A protein surface studded with tryptophan and phenylalanine poses a particular problem: a binder has to cover the oily rings while leaving the neighbouring polar groups with hydrogen-bond partners. The CRAL-TRIO domain of Rho GTPase-activating protein 68F from Drosophila melanogaster presents such a site, approached here with a 79-residue helical minibinder. Every structure and every effect on binding below comes from computation, not from experiment.

Target sequence: SENFQTPRNKCDFLGTDKQGRHIFGIYASRFPEKSQLEGFVREIIKEIEPFVENDYILVYFHQGLKEDNKPSAQFLWNSYKELDRNFRKNLKTLYVVHPTWFIRVIWNFFSPFISDKFRKKLVYISSLDELRQALGLNKLKLPDNICDLDDKLN

Starting binder: MTEEEKAKKVFRKLAVRLFTVINEILAEARSENMTVEDVEKRSKKKFKEAETLEKKLREILKKHPGAQEVMDSIVDKPQ

This is the structural model for those sequences.
């Protein structure tokens, strides 16, 4: 039988840090149109779920979020709440790379309703050099669109 | 109806309004390059309403922490 694999995984395994924590990349540029976004996020959760029994790291690359795939505030809240306890508890850090007004506004209004412990895990990253330093990695293979944006901004 | 049940109904109404106002703020931005300050200036009244709603929601949560689960039941619906 034919099994179709999407041309690109919904998230990437980016490596491990010095403490052996798995690092996963999530890319806004890979988000489908709004009608498919719920399923897309559920698949990302499934891809990462086997690794959340231990501490892990998420890197969200905000580049490429478009008007036709911007999630609603309700969708974002519900996605956060669908994360089980291990997903939230064992997340060491969520790096948000090249943030724009969209994610900053969302965070501004959601953070008071999120636990203090989880709030401390979010870190904004403005450059890939900063990201590499934060992860303790000399090399980090990333898609061209992310690198191109970083060259433009920095 | 218990005090907690009354609080949850008020909480739901305010949370729905908060999500609506946030979505309106997100729809009003004209450029991906805007700073948060730029968005705040363009949506000044909506930001103030959202802040007021947030404060009211937090006051309810001080007395009725279980009301937070109500936010999970709010669904984005087409208009």
């Amino acid at each position: 039988s034919e099994n179709f694999q999407t041309p690109r995984n919904k998230c990437d395994f980016l490596g491990t840090d010095k403490q052996g924590r798995h690092i996963f990349g999530i890319y806004a540029s890979r988000f489908p149109e709004k009608s498919q976004l719920e399923g897309f996020v559920r698949e990302i959760i499934k891809e990462i779920e086997p690794f959340v029994e231990n501490d892990y790291i998420l890197v969200y690359f905000h580049q490429g979020l478009k008007e036709d795939n911007k999630p609603s505030a309700q969708f974002l809240w519900n996605s956060y709440k669908e994360l089980d306890r291990n997903f939230r508890k064992n997340l060491k850090t969520l790096y948000v790379v090249h943030p724009t007004w969209f994610i900053r506004v969302i965070w501004n209004f959601f953070s008071p309703f999120i636990s203090d412990k989880f709030r401390k895990k979010l870190v904004y990253i403005s450059s890939l050099d900063e990201l590499r330093q934060a992860l303790g990695l000399n090399k980090l293979k990333l898609p061209d669109n992310i690198c191109d944006l970083d060259d433009k901004l920095n | 109806m218990t005090e907690e049940e009354k609080a949850k109904k008020v909480f739901r109404k305010l949370a729905v309004r908060l999500f609506t106002v946030i979505n309106e703020i997100l729809a009003e931005a004209r450029s991906e390059n805007m700073t948060v300050e730029d968005v705040e200036k363009r949506s000044k009244k909506k930001f103030k309403e959202a802040e007021t709603l947030e404060k009211k929601l937090r006051e309810i949560l001080k007395k009725h922490p279980g009301a937070q689960e109500v936010m999970d039941s709010i669904v984005d619906k087409p208009q």

Each variant is built on the template, meaning the best design so far, and compared with it. All replacements are in the binder.

The first variant combines E51R and D76P. Glu51 rests against the target's Phe109, and Asp76, in the binder's tail, hydrogen-bonds to target Ser72. Computed binding holds about level, and the template stays. Arg51 only grazes target Asn108 and Phe109, and Pro76 brushes target Asn78, which suggests that neither old contact is essential in this setting.

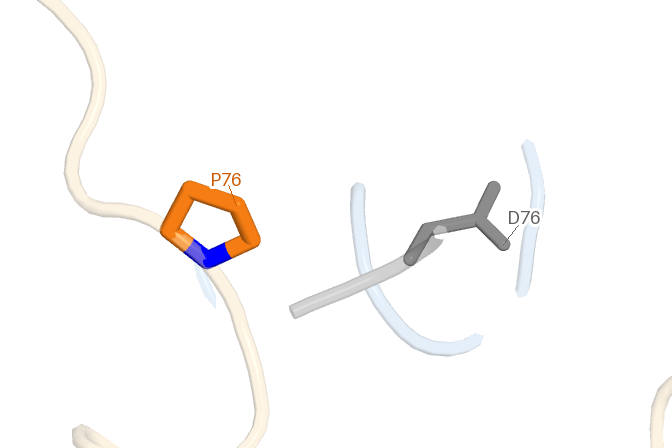
D76P with the old binder overlaid on the new pose, old side chain gray and new orange; target residues, blue in other close-ups, are too distant to appear. The close-ups each come from a single predicted structure, whose polar contacts are dashed; some don't hold up in repeat predictions, and the text doesn't count them.

F47L and E51W both fall in the second helix, where Phe47 covers target Val105 and Phe109 and Glu51 shares the latter ring. The modelled interface deteriorates sharply. No reliable pose emerges, so the cause could be lost aromatic surface at 47, added bulk at 51, or both.

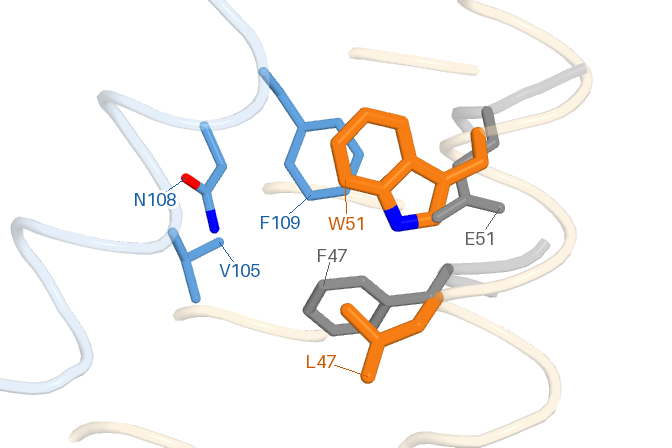
F47L and E51W beside target Val105, Asn108 and Phe109.

D72L replaces a third-helix aspartate that hydrogen-bonds to target Trp77 and lies against target Lys81. Computed binding goes down steeply, and the binder cannot be placed with confidence. A leucine side chain can neither accept a hydrogen bond nor complement lysine's charge, so this spot probably needs polarity.

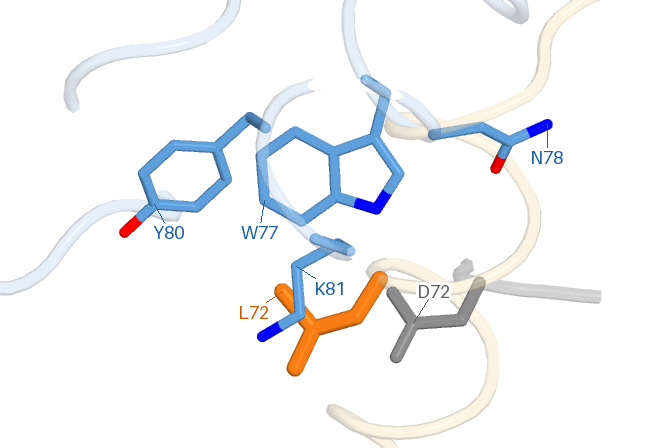
D72L overlaid on the earlier pose, with target Trp77, Asn78, Tyr80 and Lys81.

Next come I74M and V75P in the tail. The backbone of Ile74 hydrogen-bonds to target Asn78, while Val75 skims target Gln74 and Asn78. The modelled interface improves, and this variant becomes the template. Met74 settles against target Trp77, whose hydrogen bond passes from the binder's Asp72 to its Met71 backbone, and Asp76 switches from target Ser72 to Asn78. Flexible methionine may fit the ring better, or Pro75, still only lightly in contact, may stiffen the tail.

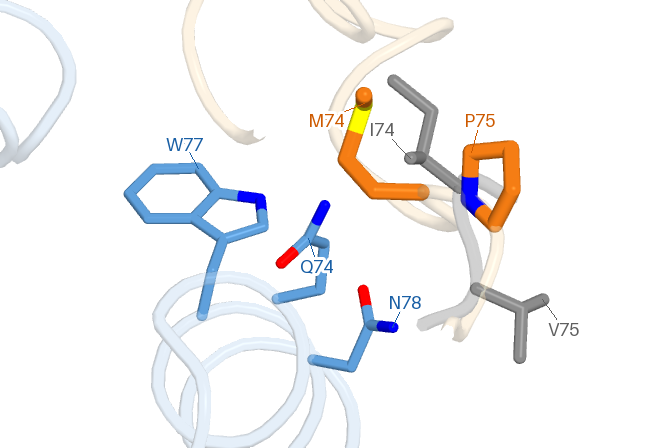
I74M and V75P with target Gln74, Trp77 and Asn78.

S31W alters the loop after the first helix, where the backbone of Ser31 hydrogen-bonds to target Trp101. Computed binding goes down. Yet Trp31 reaches target Leu65, Lys66, Glu67, Lys70, Trp101 and Phe102, even hydrogen-bonding to the glutamate. These contacts do not explain the decline, and they show that touching more of the target is no guarantee of progress.

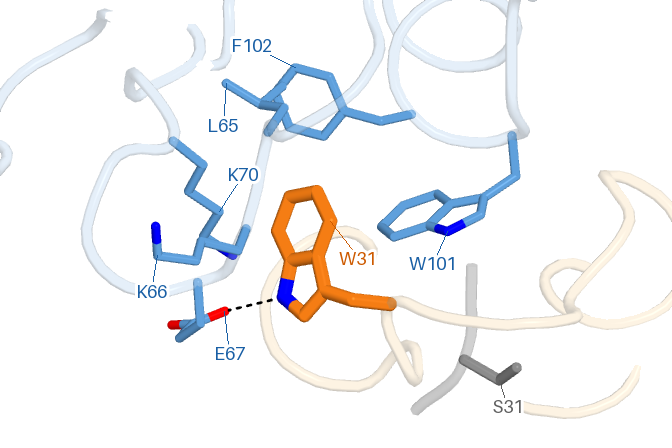
S31W among target Leu65, Lys66, Glu67, Lys70, Trp101 and Phe102.

Another variant pairs I25Q with E54R. Ile25, in the first helix, lightly touches target Val105 and Phe109; Glu54, in the second, leans on target Pro112. The result is a large drop in computed binding, with no dependable pose. Glutamine may be too polar for this oily patch, or the charge reversal at 54 may be unwelcome.

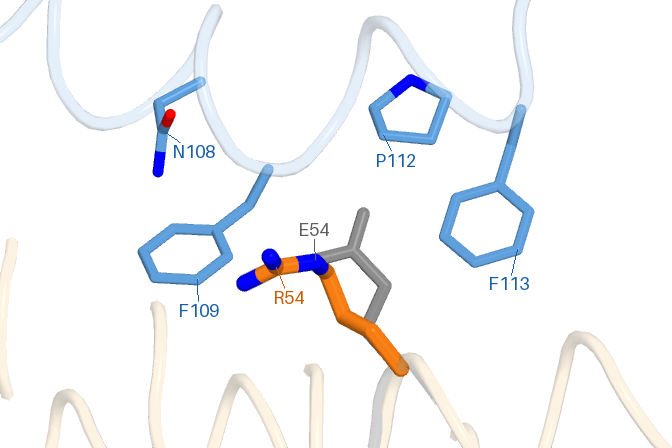
E54R overlaid on the earlier pose, near target Asn108, Phe109, Pro112 and Phe113.

L57M changes a single second-helix leucine that sits against target Phe113. Computed binding goes up, and Met57 joins the template. It meets the same ring, while Glu54 moves from target Pro112 to Phe109, Met74 picks up target Gln74, and Asp76 returns to target Ser72. The unbranched side chain plausibly moulds around the ring and lets the binder seat itself differently.

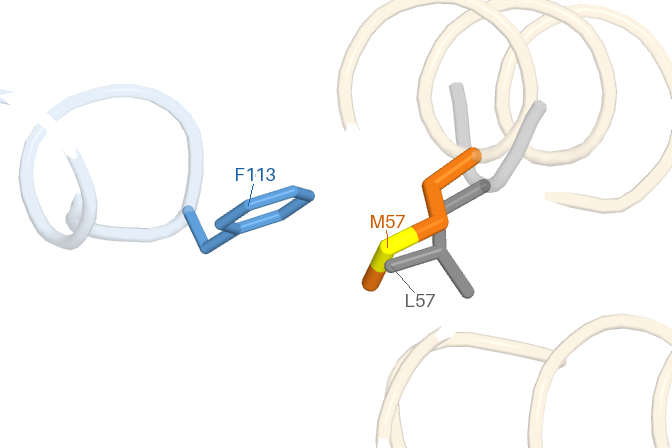
L57M beside target Phe113.

N23D and M74P affect two hydrogen-bonding positions. Asn23, in the first helix, bonds to target Gln74 and the target's Ala73 backbone. Met74 touches target Gln74 and Trp77 and bonds through its backbone to target Asn78. The modelled interface deteriorates badly. Asp23 keeps the backbone bond but loses the one to glutamine, and Pro74 makes no lasting contact. Missing donors may matter, since aspartate lacks asparagine's amide and proline has no backbone NH.

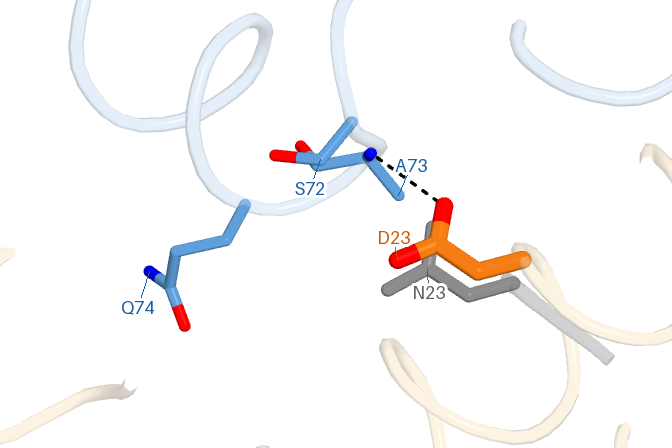
N23D with target Ser72, Ala73 and Gln74.

L61P and D76P replace a second-helix leucine lying on target Phe113 and the tail aspartate engaging target Ser72 and Gln74. Computed binding falls a long way. Pro61 has no stable target contact, and Pro76 merely skims target Gln74 and Asn78. Helix disruption at 61 is a plausible cause, as D76P was tolerated earlier, although in a different background.

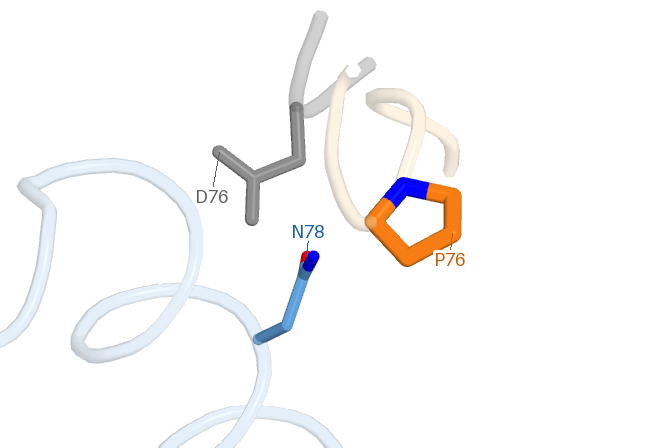
D76P near target Asn78, with the old binder overlaid on the new pose.

With P75L and D76Y, the residues replaced are Pro75, which just reaches target Gln74, and Asp76, the partner of target Ser72. A marked deterioration of the modelled interface follows. Leu75 lies against target Asn78, Tyr76 grazes target Asn78 and Glu82, and both Ile25 and Glu54 come away from target Phe109. A looser, bulkier tail may shift the whole binder.

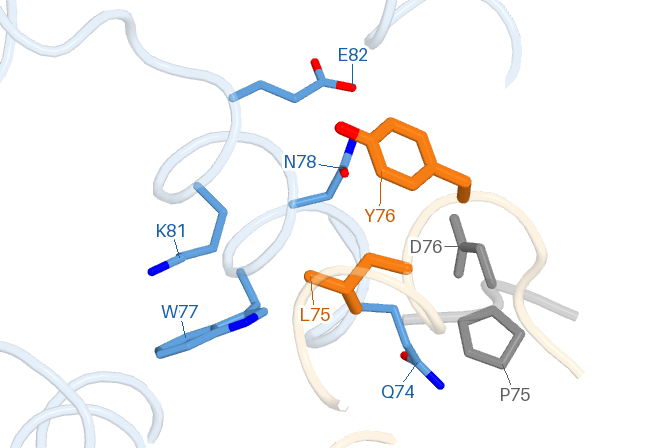
P75L and D76Y near target Gln74, Asn78 and Glu82, with the old binder overlaid.

M74G and D76F also lie in the tail, where Met74 contacts target Gln74, Trp77 and Asn78, and Asp76 bonds to target Ser72. Here computed binding goes down. Phe76 finds target Asn78, but Gly74 has no persistent partner, and Ile25 and Glu54 again leave target Phe109. The added ring apparently cannot make up for what is lost.

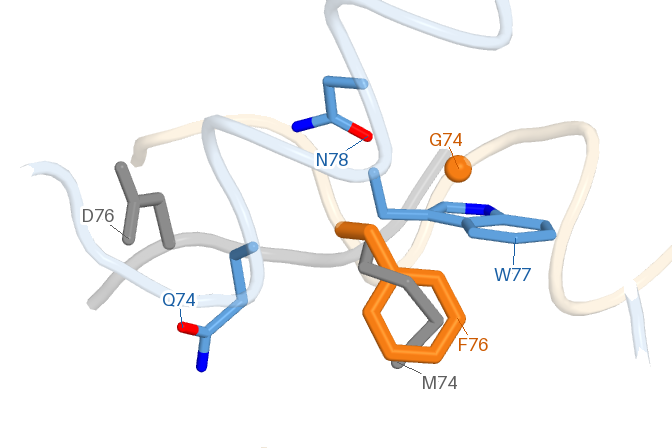
M74G and D76F near target Gln74, Trp77 and Asn78, with the old binder overlaid.

The next variant carries L26A and R58D. Leu26, in the first helix, nestles among target Trp101, Phe102, Val105 and Ile106, whereas Arg58, in the second, only brushes target Pro112. Computed binding plunges, and no trustworthy pose remains. Alanine would likely leave a hollow in that hydrophobic cluster, but its effect cannot be separated from the charge reversal at 58.

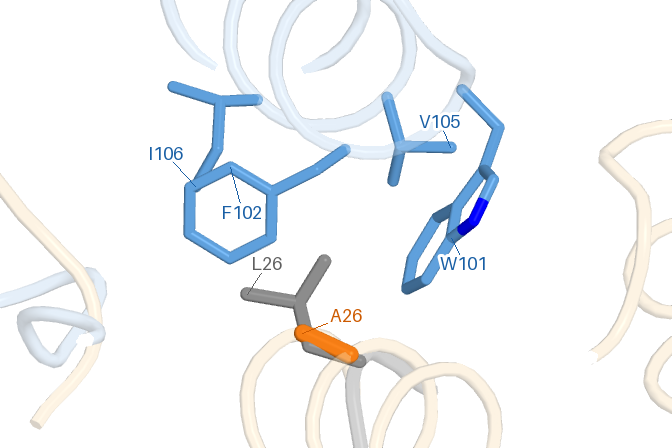
L26A overlaid on the earlier pose, with target Trp101, Phe102, Val105 and Ile106.

I25F and D76N change an isoleucine that now rests on target Phe109 and the aspartate beside target Ser72 and Gln74. The modelled interface deteriorates severely, leaving the pose uncertain. Phenylalanine might crowd the space at 25, though removing the charge at 76 could also contribute.

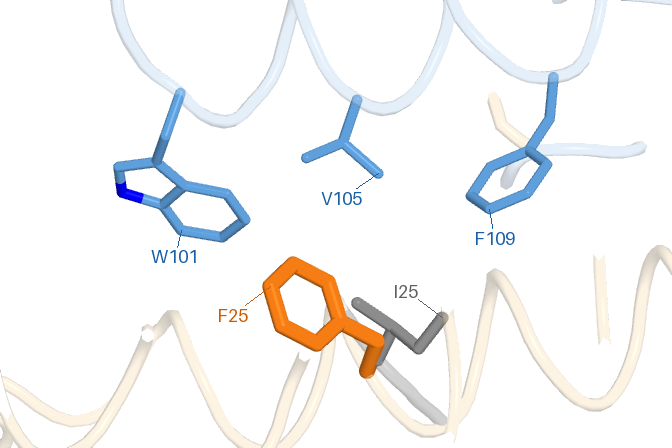
I25F overlaid on the earlier pose, with target Trp101, Val105 and Phe109.

F19P arrives together with S31D. Phe19, in the first helix, spans target Ala73, Gln74, Trp77 and Phe110, and Ser31 makes its backbone bond to target Trp101. Computed binding goes down by a wide margin. Asp31 preserves that bond, but Pro19 reaches only target Gln74 and Phe110. Losing the ring and straining the helix could both be costly, as could the new loop charge.

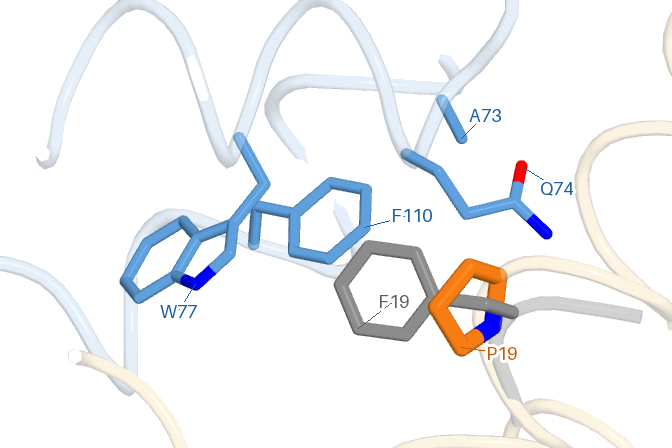
F19P with target Ala73, Gln74, Trp77 and Phe110.

A29G and F47W replace a loop alanine lying on target Trp101 and the phenylalanine over target Val105 and Phe109. The modelled interface improves, and both replacements enter the template. Trp47 covers the same pair, while Gly29 hardly reaches target Trp101. Met34 moves onto that tryptophan as Leu26 leaves it, Val36 gains target Val105, and Gln68 settles on target Phe113. The larger ring may fill its patch more completely, or glycine may let the loop rearrange.

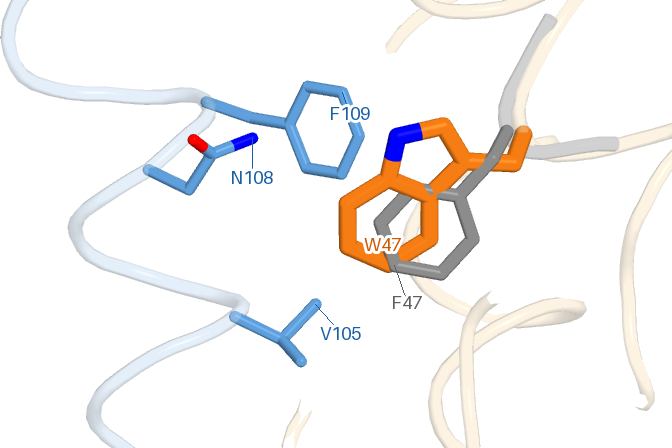
F47W beside target Val105, Asn108 and Phe109.

F19E and M57E put glutamates in place of Phe19, which contacts target Ala73, Gln74, Trp77 and Phe110, and Met57, which lies on target Phe113. Computed binding drops drastically, and the binder has no convincing placement. The likely reason is the cost of burying negative charge against aromatic rings, at either position or both.

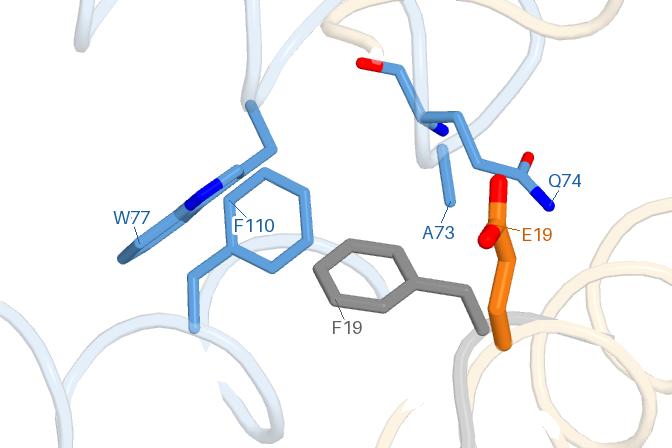
F19E overlaid on the earlier pose, with target Ala73, Gln74, Trp77 and Phe110.

E32V and D76A exchange a loop glutamate that skims target Leu65, Thr100 and Trp101, and the tail aspartate bonded to target Ser72. The modelled interface deteriorates. Val32 stays at the fringe of target Thr100 and Trp101, Ala76 makes only glancing contacts, and Met74 lets go of target Gln74. The missing hydrogen bond may loosen the tail, though valine could share the blame.

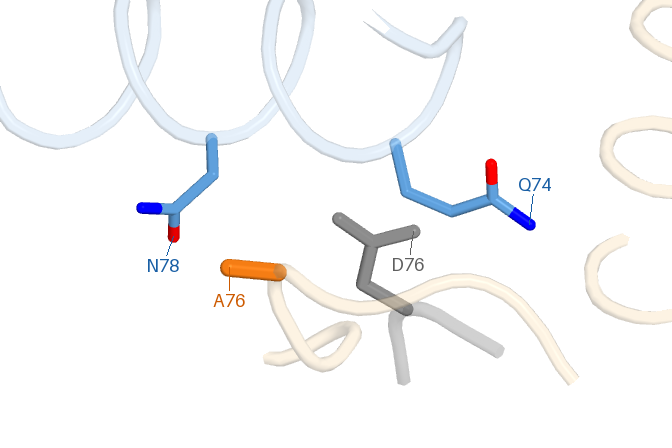
D76A near target Gln74 and Asn78, with the old binder overlaid.

The best design overall carries A29G, F47W, L57M, I74M and V75P. Its computed binding is far above that of the starting binder, and its interface is predicted with confidence.

Final binder: MTEEEKAKKVFRKLAVRLFTVINEILAEGRSENMTVEDVEKRSKKKWKEAETLEKKMREILKKHPGAQEVMDSMPDKPQ

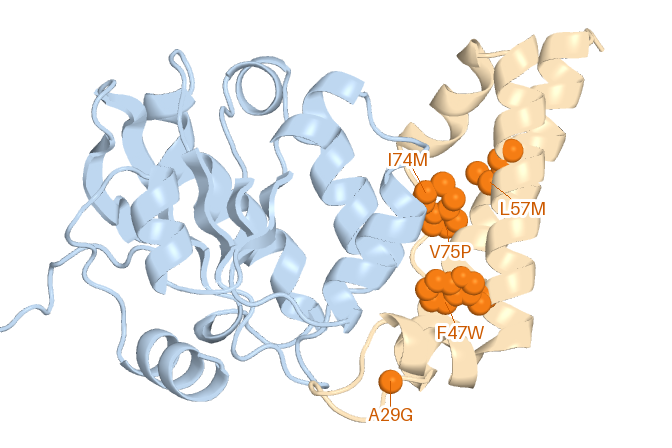
The whole final complex, with the target pale blue, the binder pale orange and the side chains that differ from the start as orange spheres.

The predictions favor a binder that lays well-fitted hydrophobic side chains across this target's rings. In the first helix, Phe19 covers target Trp77 and Phe110, Ile22 and Ile25 meet target Phe109, and Leu26 sits among target Phe102, Val105 and Ile106. The second helix does best with a large aromatic at 47, over target Val105 and Phe109, and with Met57 and Leu61 on target Phe113. Methionine at 57 is the only gain traced to a single replacement.

Around that core, the models prefer polar partners: an amide at 23 for target Ala73 and Gln74, an acid at 72 to form a salt bridge with target Lys81, and a Met74, Pro75, Asp76 tail that hydrogen-bonds to target Asn78 and Ser72. They disfavor tryptophan at 31 and leucine at 72. Less certainly, because the replacements came in pairs, they also argue against prolines in the contact helices, shrinking the side chains at 26 and 47, and burying charge at 19 or 57.